# A nanobody against a Bacillaceae cupin domain-containing protein

The surface this nanobody covered on its target, a cupin domain-containing protein from Bacillaceae, was mostly loops. One presented a phenylalanine, an aspartate and accessible backbone, while two others formed a patch of prolines beside a histidine. All structures and binding outcomes here were computed predictions, not laboratory measurements.

Target sequence: MTIKKAEESQTFNDARFTKNILFKEEGTTAFILNFLPGQTLPPHPHPGAHVYLFVMEGSGICTIDNEKHDISAKDVIHCEDKQILSVENNGHAPLSIYVVLAKKS

Starting nanobody: QVQLQESGGGLVQSGGSLRLSCAASRNTFRILWMGWYRQAPGNQRELVASILASGIRYYVDSVKGRFTISRDIAENTVYLQMNSLNPEDTAVYYCKGLFRSSKKTESYWGKGTQVTVSS

Computed backbone of the complex, before any changes:
Amino acid sequence: MTIKKAEESQTFNDARFTKNILFKEEGTTAFILNFLPGQTLPPHPHPGAHVYLFVMEGSGICTIDNEKHDISAKDVIHCEDKQILSVENNGHAPLSIYVVLAKKS
Amino acid sequence: QVQLQESGGGLVQSGGSLRLSCAASRNTFRILWMGWYRQAPGNQRELVASILASGIRYYVDSVKGRFTISRDIAENTVYLQMNSLNPEDTAVYYCKGLFRSSKKTESYWGKGTQVTVSS
């Protein structure tokens, strides 16, 4: 059993979003993405893996295959491996998202 | 550990001004983002103004042109100048700060300061 305090992985950088890996196991990677206002995660797929996102704090826009969705704290999102995912903090406060990449069986 | 201390609240008549201060207890931390929130009884806290490390500022529409956020980097202090106050500005005002040390980022809330605007 390993317990980590999520707030310790809510680190931010002026220049770009941050990615802090919490757990990396065979077939599964869990991490936190952190965005100051105006920062973005560029569009990209996750070949071979389901992507599960949980918005910890803040708000923003999650785009999946060119469809924009407003997201906010407590939202849970699923993205298929071939879908193109991007995230933008278009708000005015910090945004943190917990992410699990789960390899498809 | 960083602690945030708000000051400058009080009672003021409509049309008046107040200047709120939010001071961090340690000057070795770099401010990445600071925001002022307010909460009236029965409402959720709302973001009123914020400032990024870059100097980019935000104001909610209801205070735009009346409130000014600024900071003193040397003193690790953020200010909210509130002009042309009206009774709807009555609330507890809280500061929130996001701070970076060499290895981590920490987020802190202040304890709040009451602002009361009489008609």
């Amino acid at each position: 059993m390993t317990i980590k305090k999520a707030e310790e992985s809510q680190t931010f950088n002026d220049a770009r979003f941050t990615k802090n890996i919490l757990f990396k196991e065979e077939g599964t990677t869990a991490f936190i993405l952190n965005f100051l206002p105006g920062q973005t995660l560029p569009p990209h797929p996750h070949p071979g893996a389901h992507v599960y996102l949980f918005v910890m704090e803040g708000s923003g826009i999650c785009t999946i295959d060119n469809e924009k969705h407003d997201i906010s704290a407590k939202d849970v999102i699923h993205c298929e491996d071939k879908q193109i995912l991007s995230v933008e903090n278009n708000g005015h406060a910090p945004l943190s998202i917990y992410v699990v990449l789960a390899k498809k069986s | 550990q960083v602690q945030l201390q708000e000051s400058g609240g009080g009672l003021v008549q409509s049309g008046g001004s107040l200047r709120l201060s939010c001071a961090a207890s340690r000057n070795t931390f770099r401010i990445l983002w600071m925001g002022w929130y307010r909460q009236a009884p029965g409402n959720q806290r709302e973001l009123v103004a914020s400032i990024l490390a870059s100097g980019i500022r935000y104001y909610v529409d209801s205070v735009k042109g009346r409130f000014t956020i600024s900071r003193d980097i040397a003193e690790n202090t953020v200010y909210l100048q509130m002009n042309s106050l009206n009774p709807e500005d009555t609330a507890v005002y809280y500061c929130k700060g996001l701070f970076r040390s060499s290895k981590k980022t920490e987020s802190y809330w202040g304890k709040g300061t009451q602002v009361t605007v009489s008609s």

Numbering runs sequentially along each chain, without an antibody scheme. Binder W33 lay against target P37, A93 and P94, and binder L47, S50 and Y58 gathered around target H92. The binder's CDR1 and CDR3 loops met at target F12. Each step made several substitutions in the parent, the best design up to that point.

## The F12 loop and the H92 patch

Step 1 combined A53→K in CDR2 with R100→L and T105→F in CDR3. A53 had grazed target D14; R100 and T105 had hydrogen-bonded to the backbone of target F12, with T105 also resting on T11 and F12. The predicted effect on binding was about nil, and the parent stayed. Both hydrogen bonds disappeared, but F105 kept the packing, K53 formed a salt bridge with target D14, and binder L32 reached target L36. The gains may have offset the losses.

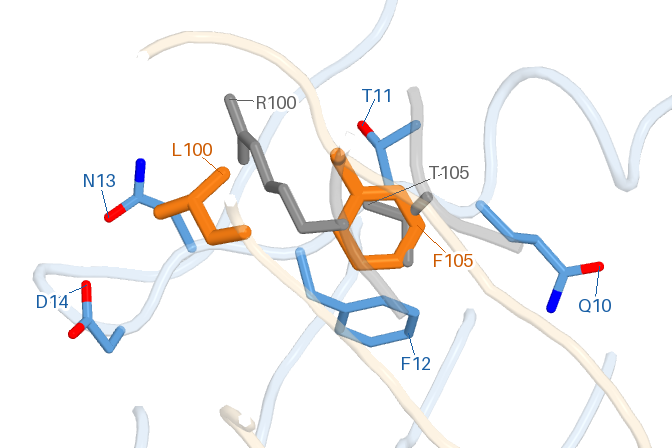
T105→F and R100→L beside target T11, F12, N13 and D14, with old side chains gray, new ones orange and target residues blue. Only one of the repeated predictions is pictured each time, with dashes for its possible hydrogen bonds; the text goes by what most predictions agree on, which may be fewer bonds.

Step 2 made A53→S, Y58→L and K103→T. A53 had brushed target D14 and Y58 had leaned on target H92, while K103 had no steady partner. The variant was predicted to be less sticky and was dropped. S53 hydrogen-bonded to target D14, L58 met target P37 and H92, and the backbone of binder Y59 bonded to H92. These added contacts did not explain the decline.

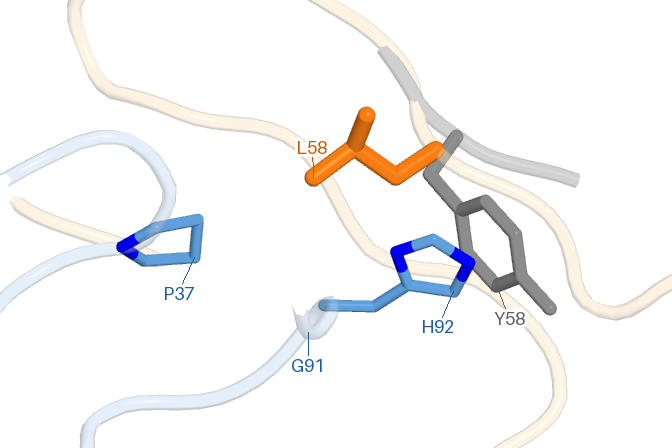
Y58→L beside target P37, G91 and H92.

Step 3 introduced L52→Y, Y58→H and T105→S, where the old residues had touched target P37, H92 and the T11–F12 pair, respectively. With these substitutions, the modelled interaction was severely undermined, and the parent was kept. The variant could not be placed reliably on the target, so no single change could be blamed.

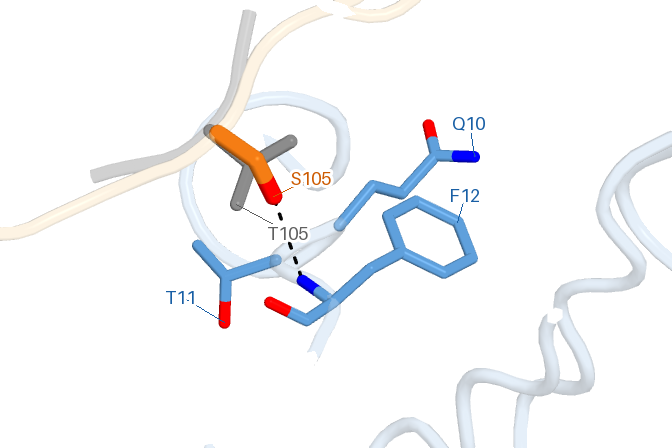
T105→S beside target Q10, T11 and F12.

Step 4 tried Y58→I, L98→F and R100→M. Y58 had contacted target H92, L98 in CDR3 had nestled against target F12 and P94, and R100 had bonded to the F12 backbone. In short, the prediction was much worse, and the variant was discarded. Its binding position was uncertain, though a rigid ring at 98 may have fitted less well than leucine.

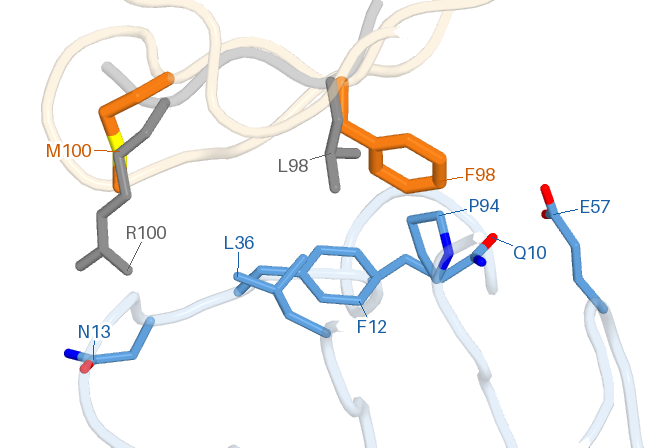
L98→F and R100→M among target F12, L36, E57 and P94.

Step 5 made W33→F, S50→L and Y58→K. W33 had covered the target's proline patch and, like S50, bonded to the backbone of target H92, the residue Y58 rested on. Of the two designs, the parent was by far the better predicted binder and remained. No dependable complex emerged. Phenylalanine and leucine side chains cannot form hydrogen bonds, which may have contributed.

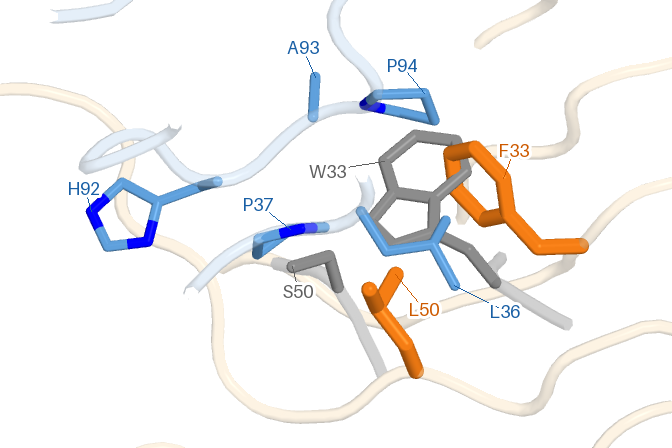
W33→F and S50→L beside target P37, H92, A93 and P94.

## CDR3 and its neighbors

Step 6 combined R100→N, T105→S and S107→Q. R100 and T105 had held the backbone of target F12, while S107 had made no lasting contact. The predicted effect on binding was favorable, and this variant became the parent. N100 and S105 kept both hydrogen bonds, S105 still lay against target T11, and Q107 skimmed target Q10, F12 and E57. Compact polar residues may have made the same bonds more easily, although no substitution was tested alone.

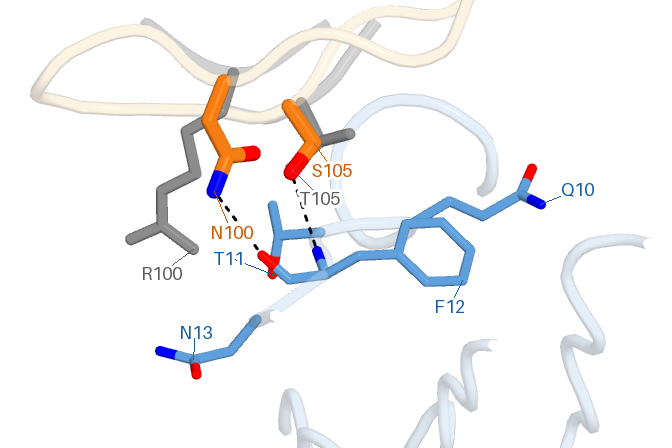
T105→S and R100→N beside target Q10, T11, F12 and N13.

Step 7 made R30→N, Y58→E and K96→L. R30 in CDR1 had formed a salt bridge with target D14, Y58 had rested on target H92, and K96 had grazed target E57. The binder came out far less sticky in the prediction, so the parent stood. No trustworthy arrangement was found. Removing two positive charges and adding a negative one may have suited this partly acidic surface poorly.

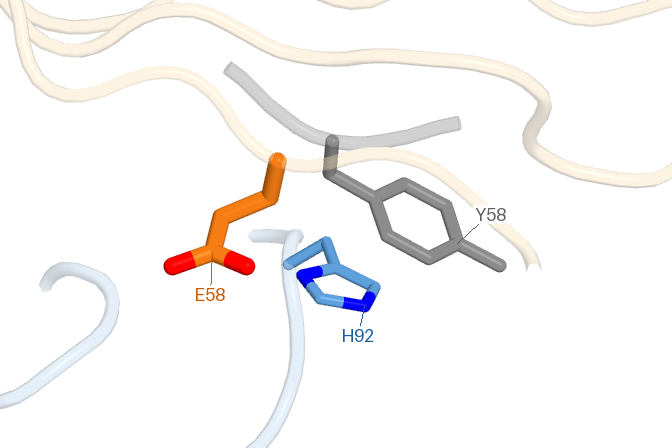
Y58→E beside target H92.

Step 8 tried L52→N, L98→I and Q107→N. L52 had lain against target P37, L98 against target F12 and P94, and Q107 loosely near target Q10, F12 and E57. The computed interaction was essentially undisturbed, and the parent was retained. I98 preserved the packing, suggesting that another aliphatic residue could serve. N107 gained contact with target F12 and a hydrogen bond to the Q10 backbone, and binder S105 also met F12. These gains perhaps balanced N52 losing contact and binder N100 losing its hydrogen bond.

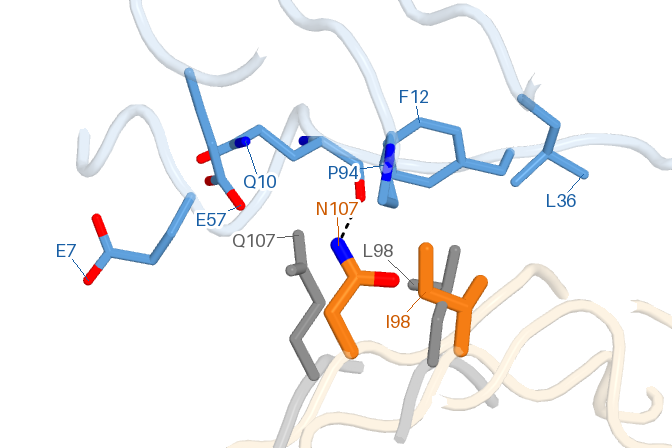
L98→I and Q107→N beside target Q10, F12 and P94.

Step 9 introduced A53→S, L98→D and S105→I. A53 had brushed target D14, L98 had contacted target F12 and P94, and S105 had engaged target T11 and the F12 backbone. The predicted verdict, briefly, was much worse, and nothing was carried forward. The complex was too uncertain to read, but a charge beside nonpolar rings and a missing hydroxyl at 105 were plausible costs.

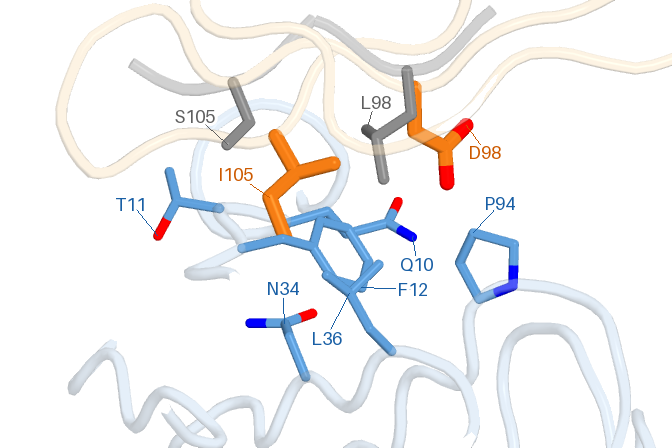
S105→I and L98→D near target T11, F12 and P94, with the variant laid onto the parent's pose.

## CDR2 and the flanking loops

Step 10 paired Y58→G with K104→R. Y58 had pressed against target H92, and K104 had only just reached target T11. Between parent and variant, the better predicted binder was the variant, which became the parent. G58 scarcely touched target H92, but binder S50 now packed against it, and R104 brushed target E8 and T11. Removing the ring may have let CDR2 settle closer, though the arginine could also have helped.

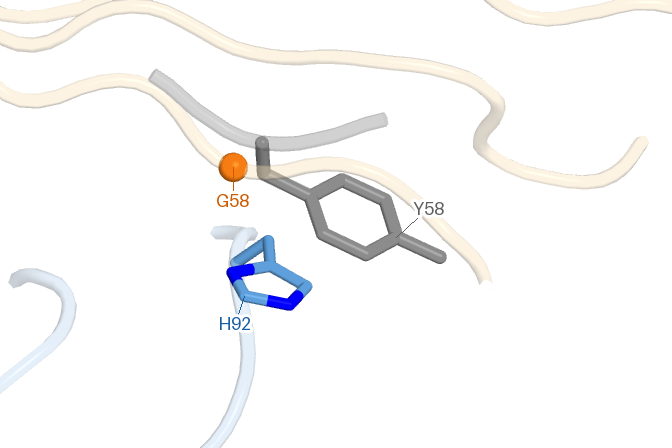
Y58→G beside target H92.

Step 11 made L52→K, N100→E and S105→K. L52 had rested on target P37, and the other two had bonded to the backbone of target F12. The predicted effect was strongly unfavorable, and the variant was set aside. K52 bonded to the target's P37 backbone, E100 lost contact, and binder K105 and K96 paired with target E7 and E57, respectively. Binder E106 took over at target T11 and F12, suggesting a shift in CDR3 that the new salt bridges could not repay.

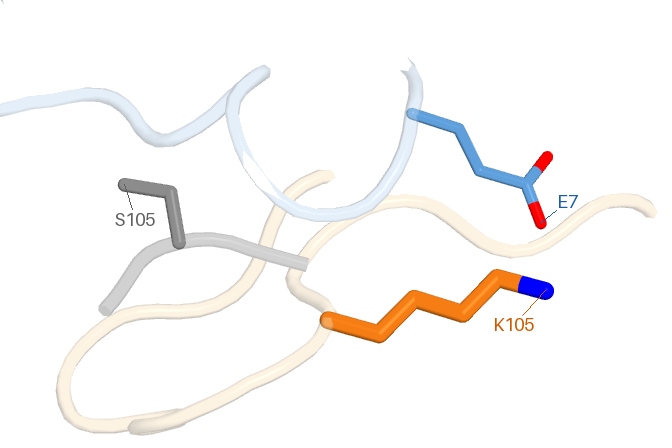
S105→K beside target E7, with the old binder laid onto the new pose.

Step 12 combined L32→I, W33→Y and S105→Y. L32 had touched target F12, W33 the proline patch and H92 backbone, and S105 target T11 and the F12 backbone. Predicted stickiness fell sharply, leaving the parent in place. There was no reliable pose, but tyrosine, like phenylalanine earlier, may have been unable to replace tryptophan's broad ring and its NH donor.

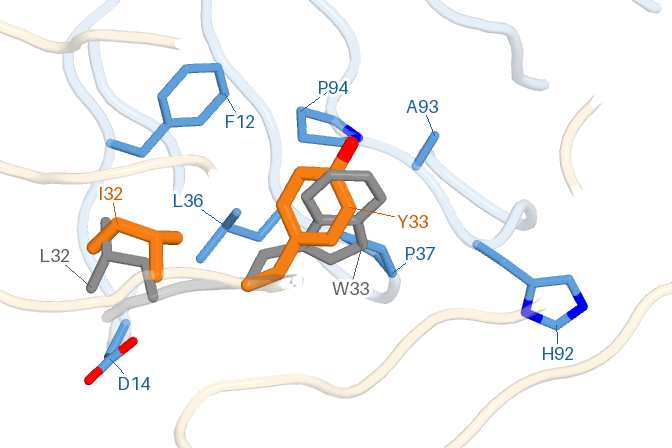
W33→Y and L32→I near target F12, P37, H92 and P94, with the variant laid onto the parent's pose.

Step 13 tried S50→T and G58→E. S50 had both packed against and hydrogen-bonded to target H92, which G58 had grazed. The pair greatly undermined the modelled interaction and was not kept. The binder's placement was unresolved; since both residues grew, crowding around target H92 was a possible cause.

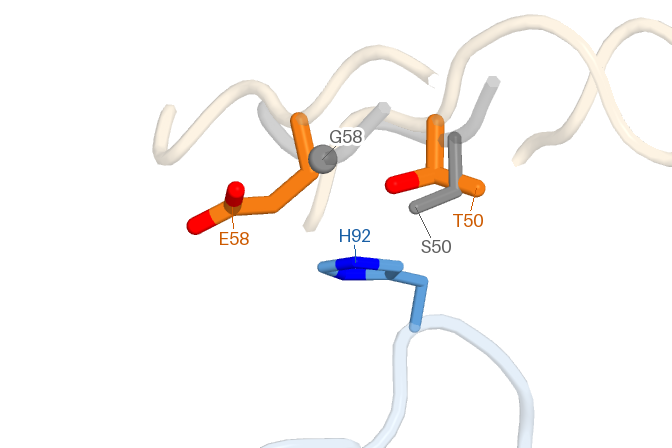
S50→T and G58→E beside target H92.

## Around target F12 and D14

Step 14 made R30→K, N100→R and R104→H. R30 had paired with target D14, N100 had bonded to the target's F12 backbone, and R104 had skimmed target E8 and T11. In a word, the prediction was worse, and the parent stayed. K30 kept the salt bridge and binder K96 gained one with target E57, but R100 only brushed target N13 and D14, and H104 had no steady partner. The lost hydrogen bond may have mattered here, although step 8 had absorbed that loss.

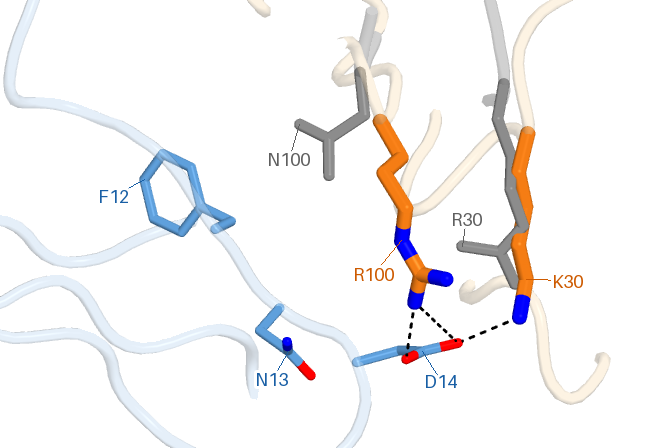
N100→R and R30→K beside target F12, N13 and D14.

Step 15 introduced G58→Y, Y59→W and L98→F. G58 and Y59 had lightly touched target H92, and L98 had lain against target F12. Of the two, the parent was predicted to bind far better and was retained. Y58 met target H92, F98 met target F12 and P94, and W59 made no stable contact. Binder K96 and Q107 gained polar links to target E57 and Q10. However, binder S50 lost its packing, and N100 and S105 their hydrogen bonds, suggesting that the added bulk displaced them.

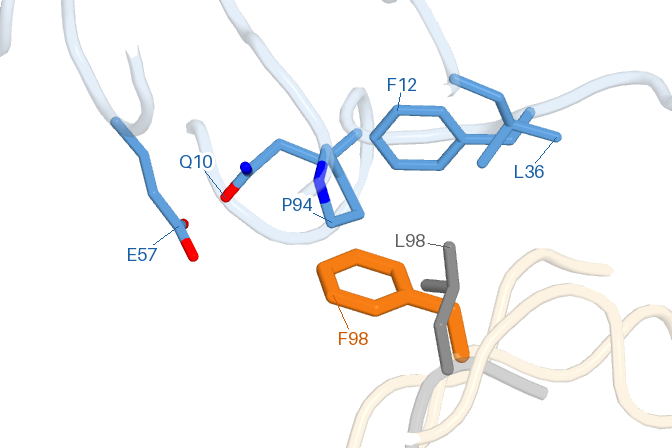
L98→F among target Q10, F12, L36, E57 and P94.

Step 16 paired L32→Y with S105→G. L32 had rested on target F12, while S105 had bonded to its backbone and touched target T11. The computed effect was strongly unfavorable, and the pair was dropped. Y32 spread across target F12, N13 and D14, and binder K96 paired with target E57, but G105 made only glancing contacts and binder N100 lost its bond. CDR3 appeared to have lost its hold on the target backbone.

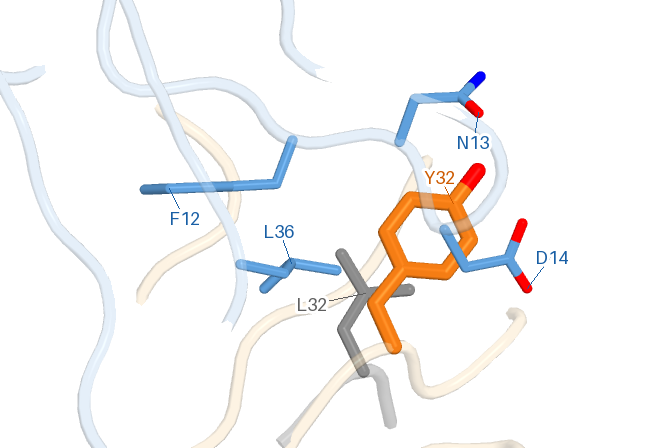
L32→Y beside target F12, N13, D14 and L36.

Step 17 made L32→R and N100→S, replacing one residue that packed against target F12 and one that bonded to its backbone. The variant was predicted to be much less sticky and was discarded. R32 formed a salt bridge with target D14, but S100 had no steady contact and binder S105 lost its hydrogen bond. A charge pair was apparently a poor exchange for the contacts around target F12.

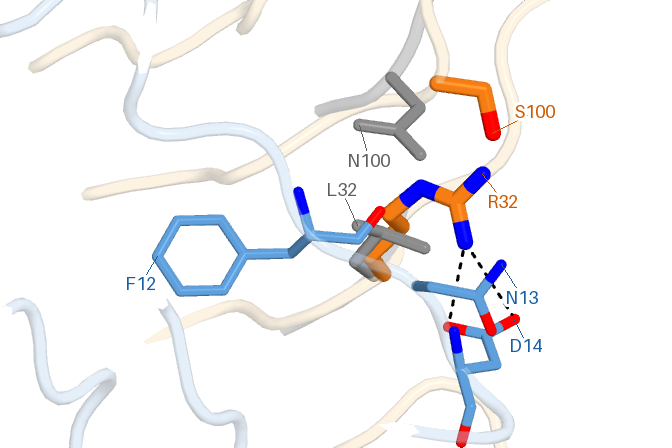
L32→R and N100→S beside target F12, N13 and D14.

Step 18 combined R30→S, K103→S and E106→Y. R30 had formed the salt bridge with target D14, and neither CDR3 residue had a steady partner. These substitutions reinforced the predicted interaction and were kept. S30 gave up the salt bridge, S103 grazed target T11, Y106 made no lasting contact, and binder L52 gained packing against target L36. The contacts did not clearly explain the improvement.

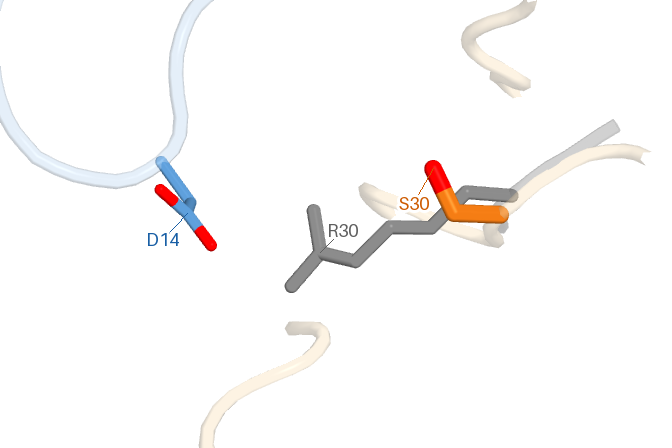
R30→S beside target D14.

## The whole interface

The step 18 design was the best overall, predicted to bind far better than the start and with a confidently modelled interface. It carried R30→S, Y58→G, R100→N, K103→S, K104→R, T105→S, E106→Y and S107→Q.

Final nanobody: QVQLQESGGGLVQSGGSLRLSCAASRNTFSILWMGWYRQAPGNQRELVASILASGIRGYVDSVKGRFTISRDIAENTVYLQMNSLNPEDTAVYYCKGLFNSSSRSYQYWGKGTQVTVSS

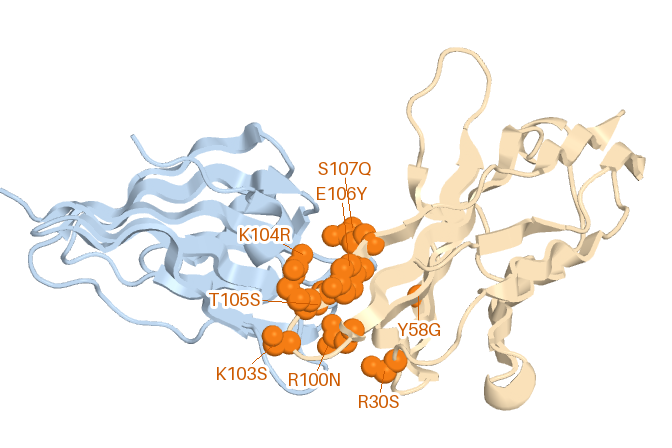
The final complex, with the target pale blue, the binder pale orange and side chains that differ from the start as orange spheres.

Because substitutions always came in groups, preferences at single positions remained inferences. The predictions favored a nonpolar center: binder W33 over target P37, A93 and P94, L52 against target L36 and P37, and L32 with leucine or isoleucine at 98 against target F12. Around target H92, they favored binder L47, a small hydrogen-bonding serine at 50 and glycine at 58, with the backbone of binder Y59 adding a bond. Along the target's F12 backbone, they favored short, neutral polar side chains, namely N100 and S105.

The predictions went against designs that replaced binder L32 or W33, enlarged S50, or put a ring or charge at 98. Giving up the hydrogen bonds to target F12 was usually, though not always, costly. Added salt bridges did not rescue designs whose central contacts were disturbed, and the one to target D14 was dispensable. What the predictions favored most was close nonpolar packing bordered by hydrogen bonds to the target's loop backbones.